Replacements in a nanobody modelled against a Curtobacterium CdiI protein

Target, a CdiI immunity protein domain-containing protein from Curtobacterium: MDFEALKARTPAISSILSGAFHQDWQDDWDSAEDVWRAAIDDAPSPQISQLDADSALLIEHLHTDADVLRFISVNASGFSPQLDAMREPRQWLRTLHARVQTRTDREGAL

Starting nanobody, with both chains numbered sequentially: EVQLQASGGGFVQPGGSLRLSCAASGAILSFGTMGWFRQAPGKEREFVSAIKIGKDITHYYADSVKGRFTISRDNSKNTVYLQMNSLRAEDTATYYCAWYFVSGGRITYAYWGQGTQVTVSS

In silico complex, binder last:
Amino acid sequence: MDFEALKARTPAISSILSGAFHQDWQDDWDSAEDVWRAAIDDAPSPQISQLDADSALLIEHLHTDADVLRFISVNASGFSPQLDAMREPRQWLRTLHARVQTRTDREGAL
Amino acid sequence: EVQLQASGGGFVQPGGSLRLSCAASGAILSFGTMGWFRQAPGKEREFVSAIKIGKDITHYYADSVKGRFTISRDNSKNTVYLQMNSLRAEDTATYYCAWYFVSGGRITYAYWGQGTQVTVSS
């Protein structure tokens, strides 16, 4: 799998992993949950379709815990599913996808 | 890819007002820092204002614009604004917006928009 290509094709989620979760992210945020709330639950309306497309692409291509960890690594992310979300990587990816779906559904209801 | 589109520049008389906009795509303005920078001919690019979103929302202003300029965002439009009041000839410059991240107290990475021209003249 070409993880660098997948990063380029998933700009919204990759910017969360690379940017919001930069190596000193805990200076800016109290918890990883607060980052995901800001980036997904409170995502600007124009960005919802990109988040939805990104999360769908990640679920489609990242099949194993190792795949998810490699994707996080190519983003040079400070986020750890195990340490910061208390989940195995693939399980965390499923929760991410569900979170995006919830935000997307809320946009449609409005 | 991150794209930033700065707009709202123009000609204005001293004492007048302009509102700049920075519309983003690929940038999620519910986190990170959105900033305005300006560059006049023959001068270095200088910081104007920024809004940083983390556990707190923090607004920053260069001393030269404090009290006259106000930065704000509209999350529903993924857009940041710079309201410029009491404009002076010294505010004449090309204004650029950027979405960037701070690590270890320094800007480590930035995405830049195209500039928009502000001209303050009689």

All structures and binding outcomes described here were computed, not measured.

Trial 1. G26K+S30D+F31W altered CDR1, where the Gly26 backbone had hydrogen-bonded to target Gln47, Ser30 had bonded to the target Ala38 backbone, and Phe31 had rested against target Ser15, Ile16, Ala20, Trp29 and Ala39. With these replacements, predicted affinity fell steeply. No reliable complex emerged, and the starting design remained the reference (the best design so far). Added charge or an oversized ring may have been responsible.

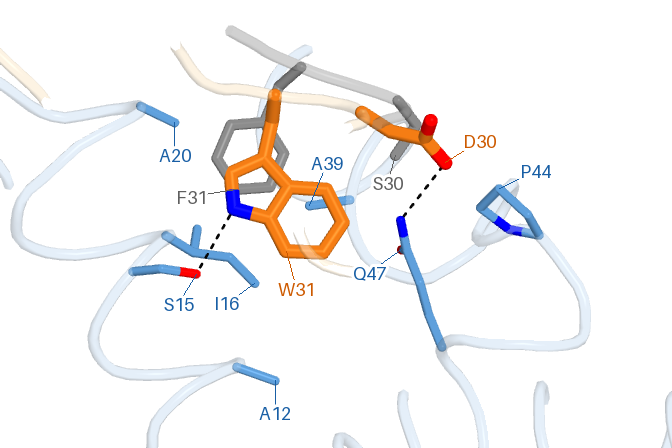
F31W and S30D near target Ile16, Ala20, Ala39 and Pro44, with old side chains gray, new ones orange and target residues blue. Throughout, dashed lines are the polar contacts of just the one model drawn; a bond that most other predictions lack is treated as absent in the text.

Trial 2. K52I replaced a CDR2 lysine that had formed a salt bridge with target Asp28. The modelled interaction suffered severely, and the binder could not be placed with confidence. Isoleucine cannot pair with a carboxylate, so this single replacement suggested that the salt bridge was an important anchor.

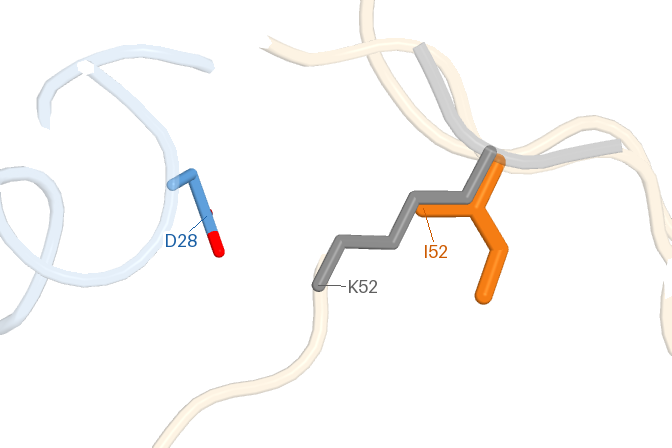
K52I beside target Asp28.

Trial 3. F31L+G54L+S103T involved all three loops. Besides the Phe31 contacts, Gly54 had grazed target Asp28 and Trp29, while Ser103 had lain against target His22 and hydrogen-bonded to Asp24. Predicted binding went down sharply, leaving no dependable pose. Leucine may have fitted poorly at 31 or crowded position 54, but the effects were not separable.

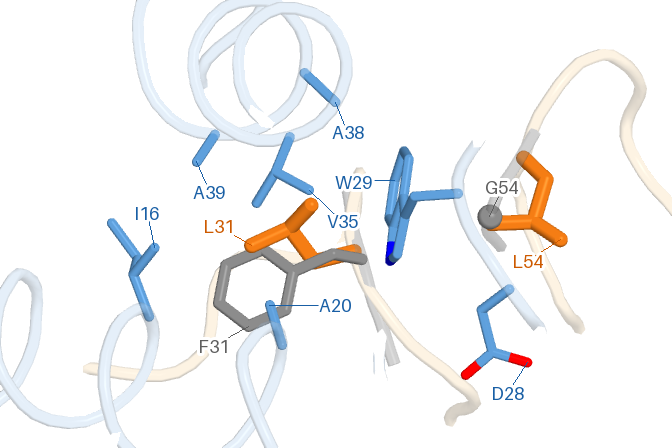
F31L and G54L near target Ile16, Ala20, Asp28 and Trp29.

Trial 4. F101E+V102I+S103K changed CDR3, where Phe101 had covered target Gly19 and Ala20, Val102 had brushed target His22, and Ser103 had bonded to target Asp24. Against the reference, the variant greatly lowered predicted affinity. Its position on the target was uncertain. A carboxylate plausibly made a poor cover for the small, nonpolar glycine and alanine.

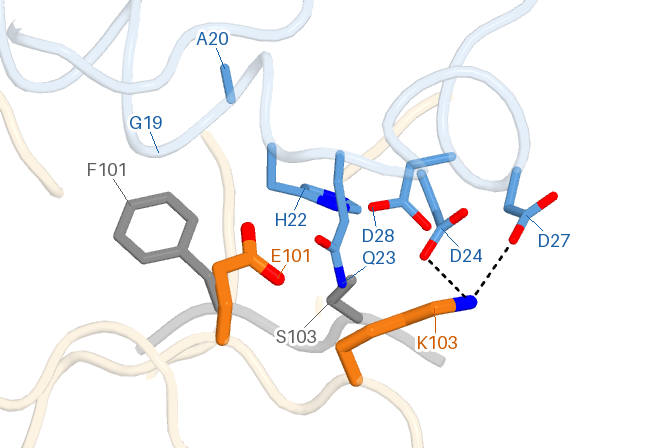
S103K and F101E near target Gly19, Ala20, His22 and Asp24.

Trial 5. S30I+F101L+S103T replaced the serines bonded to target Ala38 and Asp24, and the ring over target Gly19 and Ala20. The variant markedly reduced modelled binding and gave no credible complex. Isoleucine lacks the hydroxyl of Ser30 and leucine the flat face of Phe101; either loss could have mattered.

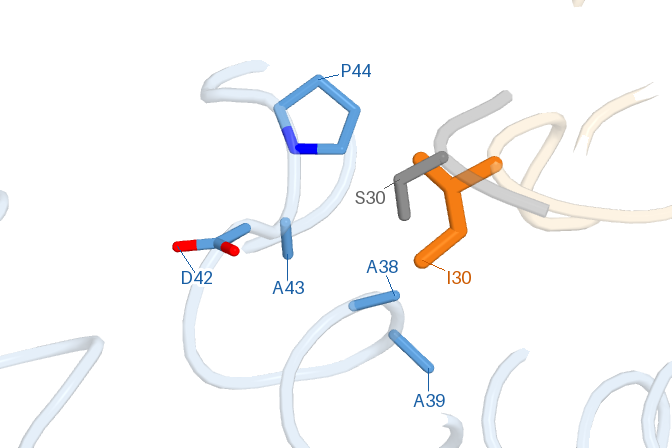
S30I near target Ala38, Ala39 and Asp42.

Trial 6. K55S shortened a CDR2 lysine that had packed against target Asp28 and Trp29, shared a backbone hydrogen bond with Asp28 and formed a salt bridge with Asp30. With K55S, predicted affinity rose, and the variant became the reference. Ser55 kept the backbone bond, lay against target Trp29 and Asp30, and hydrogen-bonded to the Asp30 backbone and to Asp34. Elsewhere, binder Ala24 bonded to target Gln47 and binder Tyr109 reached target Gly19. Short-range hydrogen bonds apparently suited this acidic stretch better than a flexible lysine's charge pair.

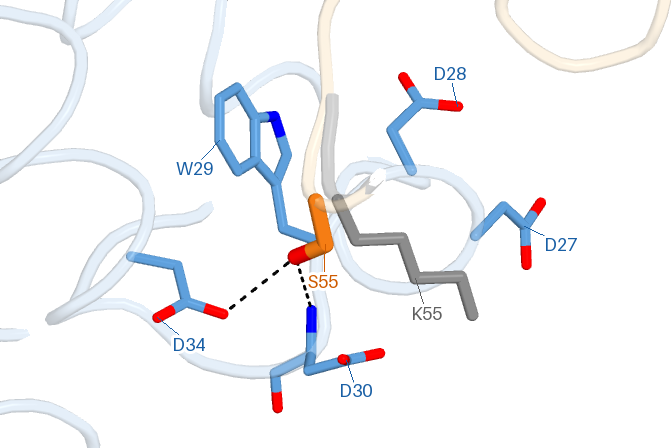
K55S among target Asp28, Trp29, Asp30 and Asp34.

Trial 7. F31I+M34L+D56Y replaced the CDR1 ring on the patch around target Ile16 and Trp29, along with two residues lacking steady target contacts. The predicted interaction benefited, and all three replacements were carried forward. Ile31 kept most of the patch, exchanging target Ser15 for Ala38; Leu34 made no steady contact; and Tyr56 hydrogen-bonded to target Asp30. Binder Ala24 lost target Gln47, and binder Ile28 lost both Gln47 and Leu51. Removing a negative charge near the target's aspartates may have helped, although D56Y was never tested alone.

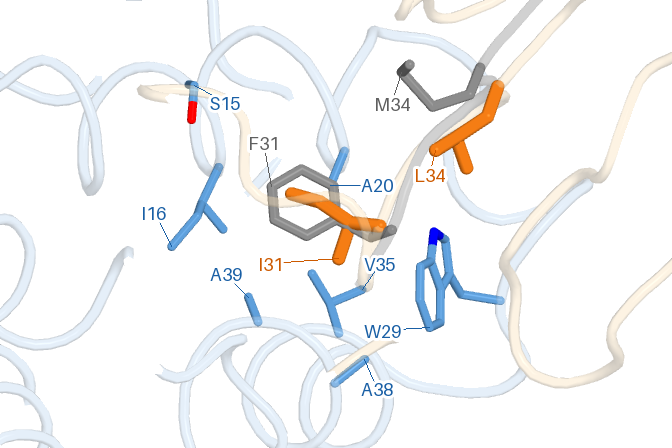
F31I and M34L, shown with target Ile16, Ala20, Trp29 and Ala38.

Trial 8. Y109E replaced a CDR3 tyrosine that had rested on target Ser15 and Gly19. Predicted binding essentially stayed put, and the reference was retained. Glu109 hydrogen-bonded to target Ser18 instead. Either the new bond offset the lost packing, or this position contributed little.

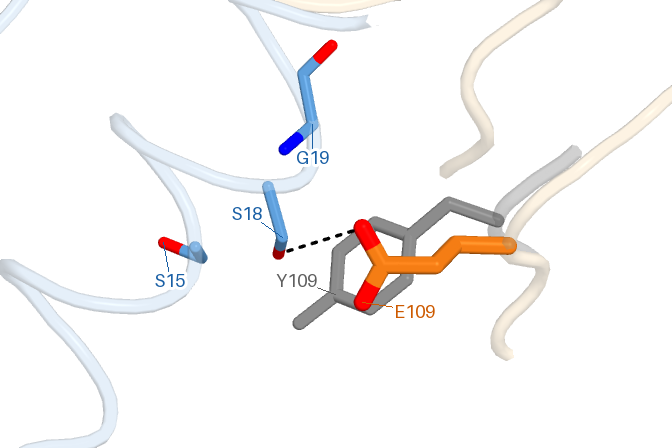
Y109E near target Ser15, Ser18 and Gly19.

Trial 9. G26Y+I53A+G104K replaced two glycines whose backbones had bonded to target Gln47 and Asp24, respectively, and an isoleucine that had skimmed target Trp29. Relative to the reference, the combination lowered predicted affinity. Tyr26 only grazed target Gln47 and Gln50, Ala53 packed against Trp29, and Lys104 lay on Asp24 without a salt bridge. Both glycine hydrogen bonds disappeared, a possible cause despite new bonds from binder Ala24 and Ser25 to target Gln47.

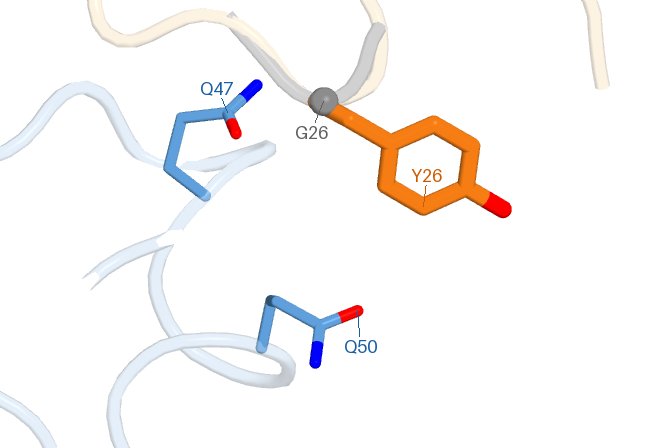
G26Y near target Gln47 and Gln50.

Trial 10. I31D+S55L+F101W altered Ile31 on the target's nonpolar patch, Ser55 with its bonds to target Asp30 and Asp34, and Phe101 over target Gly19 and Ala20. The variant reduced computed binding drastically, and no trustworthy pose was found. Burying an aspartate is usually costly, and leucine could not supply the serine's hydroxyl, so several explanations were available.

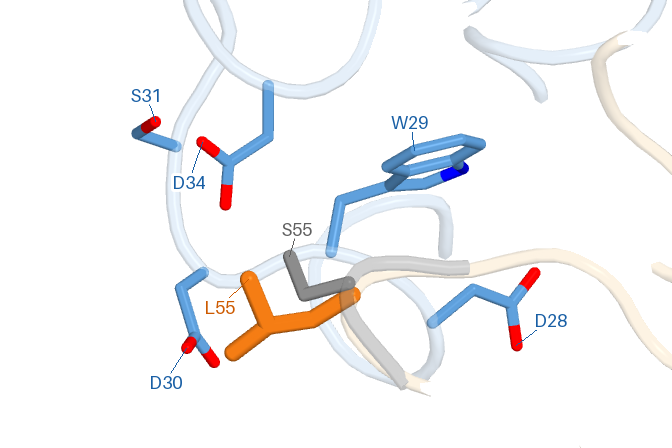
S55L near target Asp28, Asp30 and Asp34, with the variant laid onto the earlier design's pose.

Trial 11. I31T+F101M+S103R changed the residues contacting target Ile16 and Trp29, Gly19 and Ala20, and His22 and Asp24, respectively. With these replacements, predicted affinity fell far below the reference, and the binding mode was unresolved. Any attraction between arginine and the target's aspartates seemingly failed to compensate for disturbing two hydrophobic contacts.

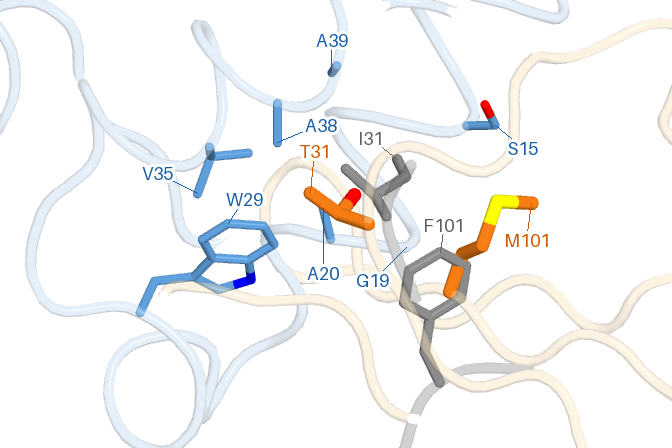
I31T and F101M near target Gly19, Ala20 and Trp29, with the variant superposed on the earlier design's pose.

Trial 12. F101T alone replaced the ring covering target Gly19 and Ala20. The modelled interaction suffered greatly. Thr101 touched target Gly19 and His22 but not Ala20, and binder Gly26, Ser30 and Val102 lost hydrogen bonds to target Gln47, Ala38 and His22, respectively. Losses as distant as CDR1 suggested that the phenyl ring helped seat the whole binder.

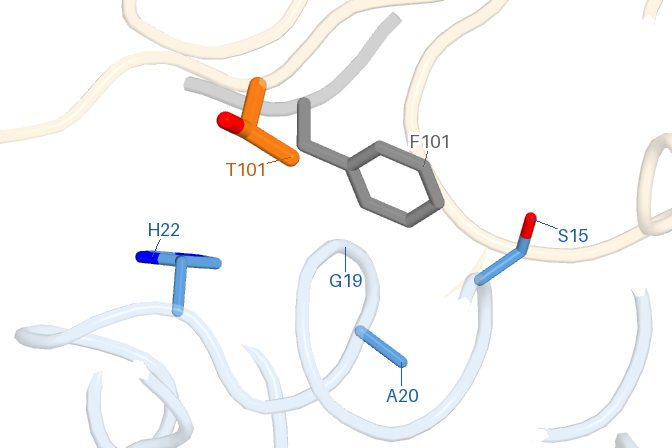
F101T near target Gly19, Ala20 and His22.

Trial 13. S30T+G54K+F101T combined the same ring replacement with changes to Ser30, bonded to the target Ala38 backbone, and Gly54, at the edge of target Asp28 and Trp29. Predicted binding went down steeply, with no convincing complex. F101T could have sufficed to explain this, so little was learned about its partners.

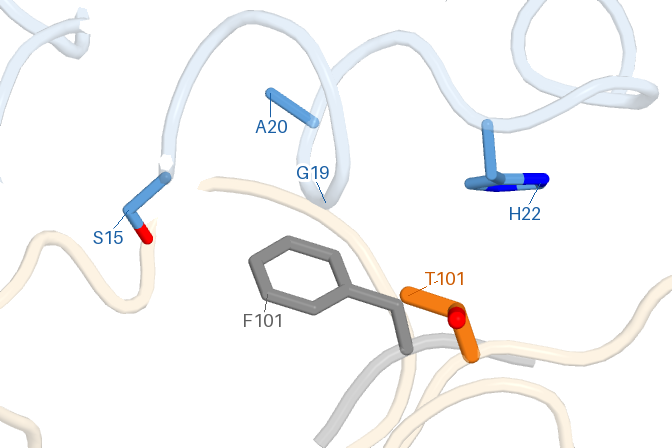
F101T with target Ser15, Gly19, Ala20 and His22.

Trial 14. G26T+S103Y+Y109S replaced residues that had contacted target Gln47, His22 and Asp24, and Ser15 and Gly19, respectively. Taking the reference as baseline, the variant lowered predicted affinity substantially. Thr26 preserved the backbone bond, whereas Ser109 made no steady contact. Tyr103 spread over target His22, Gln23 and Asp24, but the hydrogen bonds to Asp24 from binder positions 103 and 104 were both lost. Because Tyr109 had been dispensable in trial 8, disruption at Asp24 seemed the likelier cause.

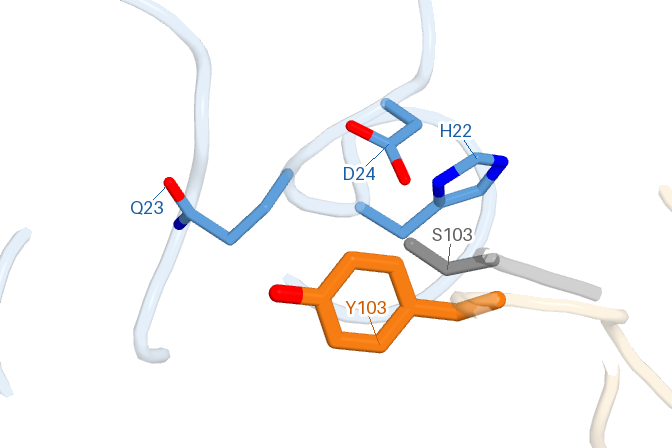
S103Y near target His22, Gln23 and Asp24.

Trial 15. I31F+I53W+Y109E returned phenylalanine to the nonpolar patch, enlarged a residue that had skimmed target Trp29, and removed the tyrosine from target Ser15 and Gly19. The variant improved predicted binding and became the reference. Phe31 recovered its original contacts, binder Ile28 regained target Gln47 and Leu51, and framework Asn78 packed on Gln47, although binder Phe101 lost target Ala20. Trp53 only brushed target Asp28 and Trp29, and Glu109 had no steady partner. Better seating of CDR1 was a plausible reason, but no replacement could be credited individually.

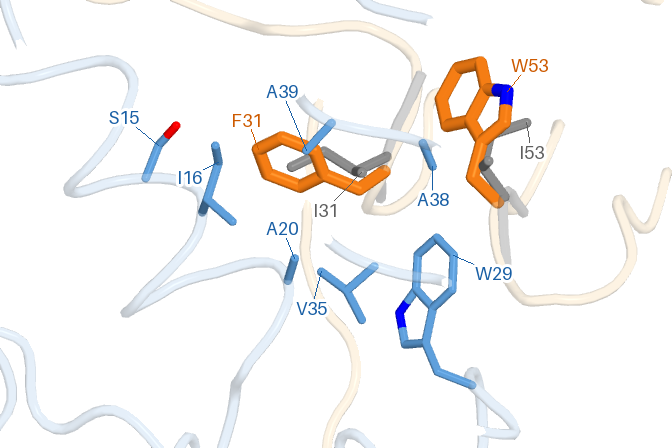
I31F and I53W, shown with target Ile16, Ala20, Trp29 and Ala39.

Trial 16. L29F+W53I+S55K changed Leu29, which had grazed target Pro44, and reverted both the lightly contacting Trp53 and Ser55, the partner of target Asp30 and Asp34. With these replacements, predicted affinity fell. Phe29 had no steady contact, and Ile53 skimmed target Trp29. Lys55 restored the salt bridge with target Asp30 but lacked the bonds to its backbone and to Asp34, consistent with the preference for serine in trial 6.

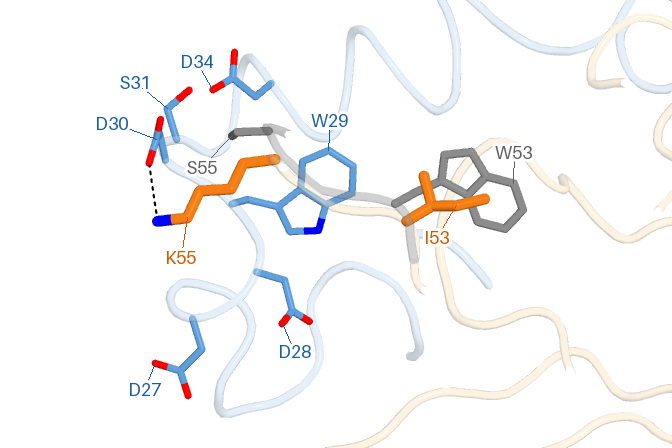
S55K and W53I near target Asp28, Trp29, Asp30 and Asp34.

Trial 17. A27F+W53Y+F101Y replaced Ala27, marginally touching target Gln47; Trp53, beside target Asp28 and Trp29; and Phe101, on target Gly19. The computed interaction suffered heavily. Phe27 packed against target Pro11, Ala12, Gln47 and Gln50, Tyr53 remained peripheral, and Tyr101 hydrogen-bonded to the target backbone at Gly19 and Ala20. However, binder Ile28 lost target Gln47 and Leu51, and Phe31 lost target Ala39. The new contacts may have displaced more valuable ones, though this hardly explained so large a drop.

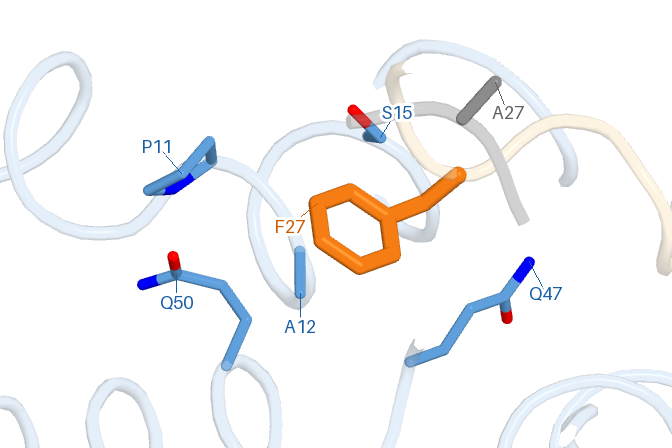
A27F near target Pro11, Ala12, Gln47 and Gln50.

Trial 18. A27S+S30D+F31L altered the CDR1 residues near target Gln47, bonded to target Ala38, and covering the nonpolar patch, respectively. Predicted binding went down sharply, and no pose could be trusted. Aspartate normally cannot donate a hydrogen bond to a backbone carbonyl, which may have mattered here and in trial 1, but F31L was also suspect.

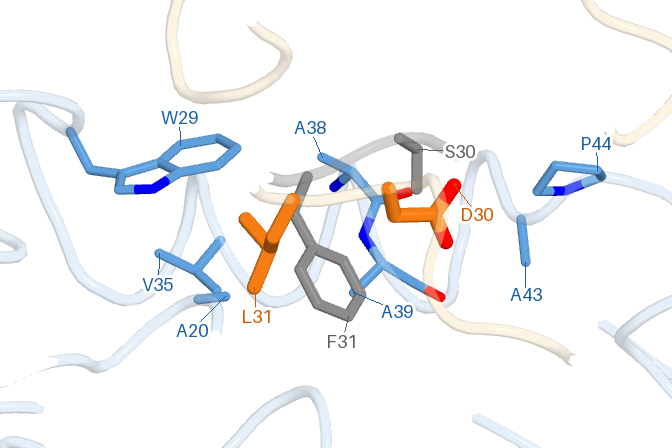
F31L and S30D near target Trp29, Ala38 and Ala39, with the variant laid onto the earlier design's pose.

Trial 19. I28R+S30A+G104A replaced Ile28, which had nestled among target Ala12, Pro44, Gln47 and Leu51, and the residues bonded to target Ala38 and Asp24. Compared with the reference, the variant greatly lowered predicted affinity and yielded no reliable complex. A long, charged arginine probably suited the largely nonpolar site poorly, while alanine removed the Ser30 hydroxyl.

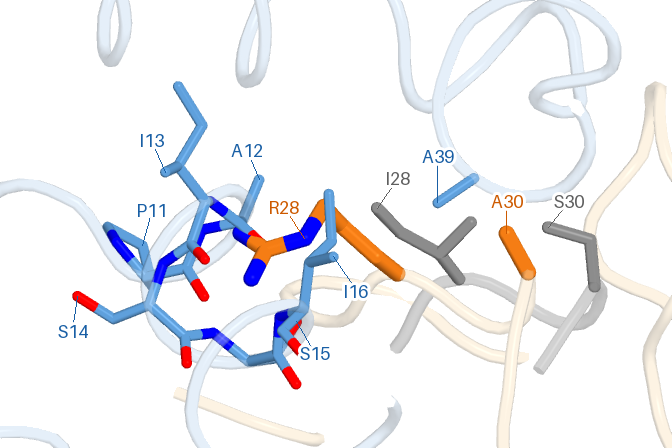
I28R and S30A near target Ala12, Ile16 and Ala39, with the variant superposed on the earlier design's pose.

The best design was that of trial 15, carrying M34L+I53W+K55S+D56Y+Y109E relative to the start. It had a confidently modelled interface and was predicted to bind far better than the starting nanobody.

Final sequence: EVQLQASGGGFVQPGGSLRLSCAASGAILSFGTLGWFRQAPGKEREFVSAIKWGSYITHYYADSVKGRFTISRDNSKNTVYLQMNSLRAEDTATYYCAWYFVSGGRITEAYWGQGTQVTVSS

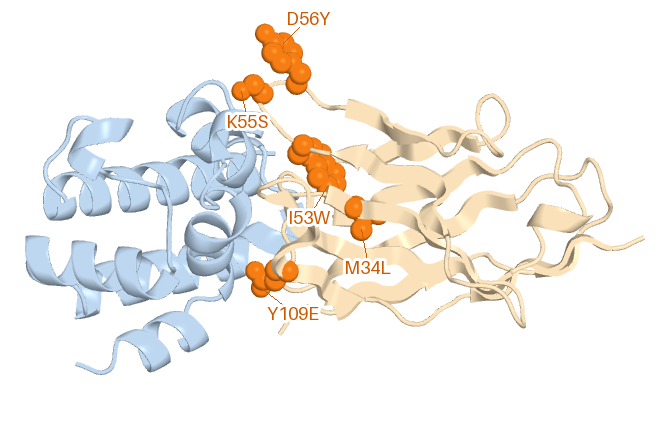
The whole final complex, with the target pale blue, the binder pale orange and side chains differing from the start as orange spheres.

Overall, the predictions favored hydrophobic side chains on the target's helices. Binder Ile28 occupied the site around target Ala12, Pro44 and Leu51, with framework Asn78 nearby on Pro44, Pro46 and Gln47. Binder position 31 accepted phenylalanine or isoleucine against target Ile16, Ala20, Trp29 and Ala39. Binder Phe101 covered target Gly19, and every variant replacing it fared far worse, although only threonine was tested alone.

At the target's acidic loop, the predictions favored a positive charge at binder position 52 for Asp28, but a small hydroxyl at 55 for Asp30 and Asp34; single replacements supported both preferences. On evidence from combined replacements only, they also favored keeping binder Ser30 for the target Ala38 backbone, and binder Ser103 and Gly104 for target Asp24. Position 109 tolerated tyrosine or glutamate. The changes to avoid, by these predictions, were losing Lys52 or Phe101, putting charge on the nonpolar patches, and enlarging the small hydrogen-bonding residues.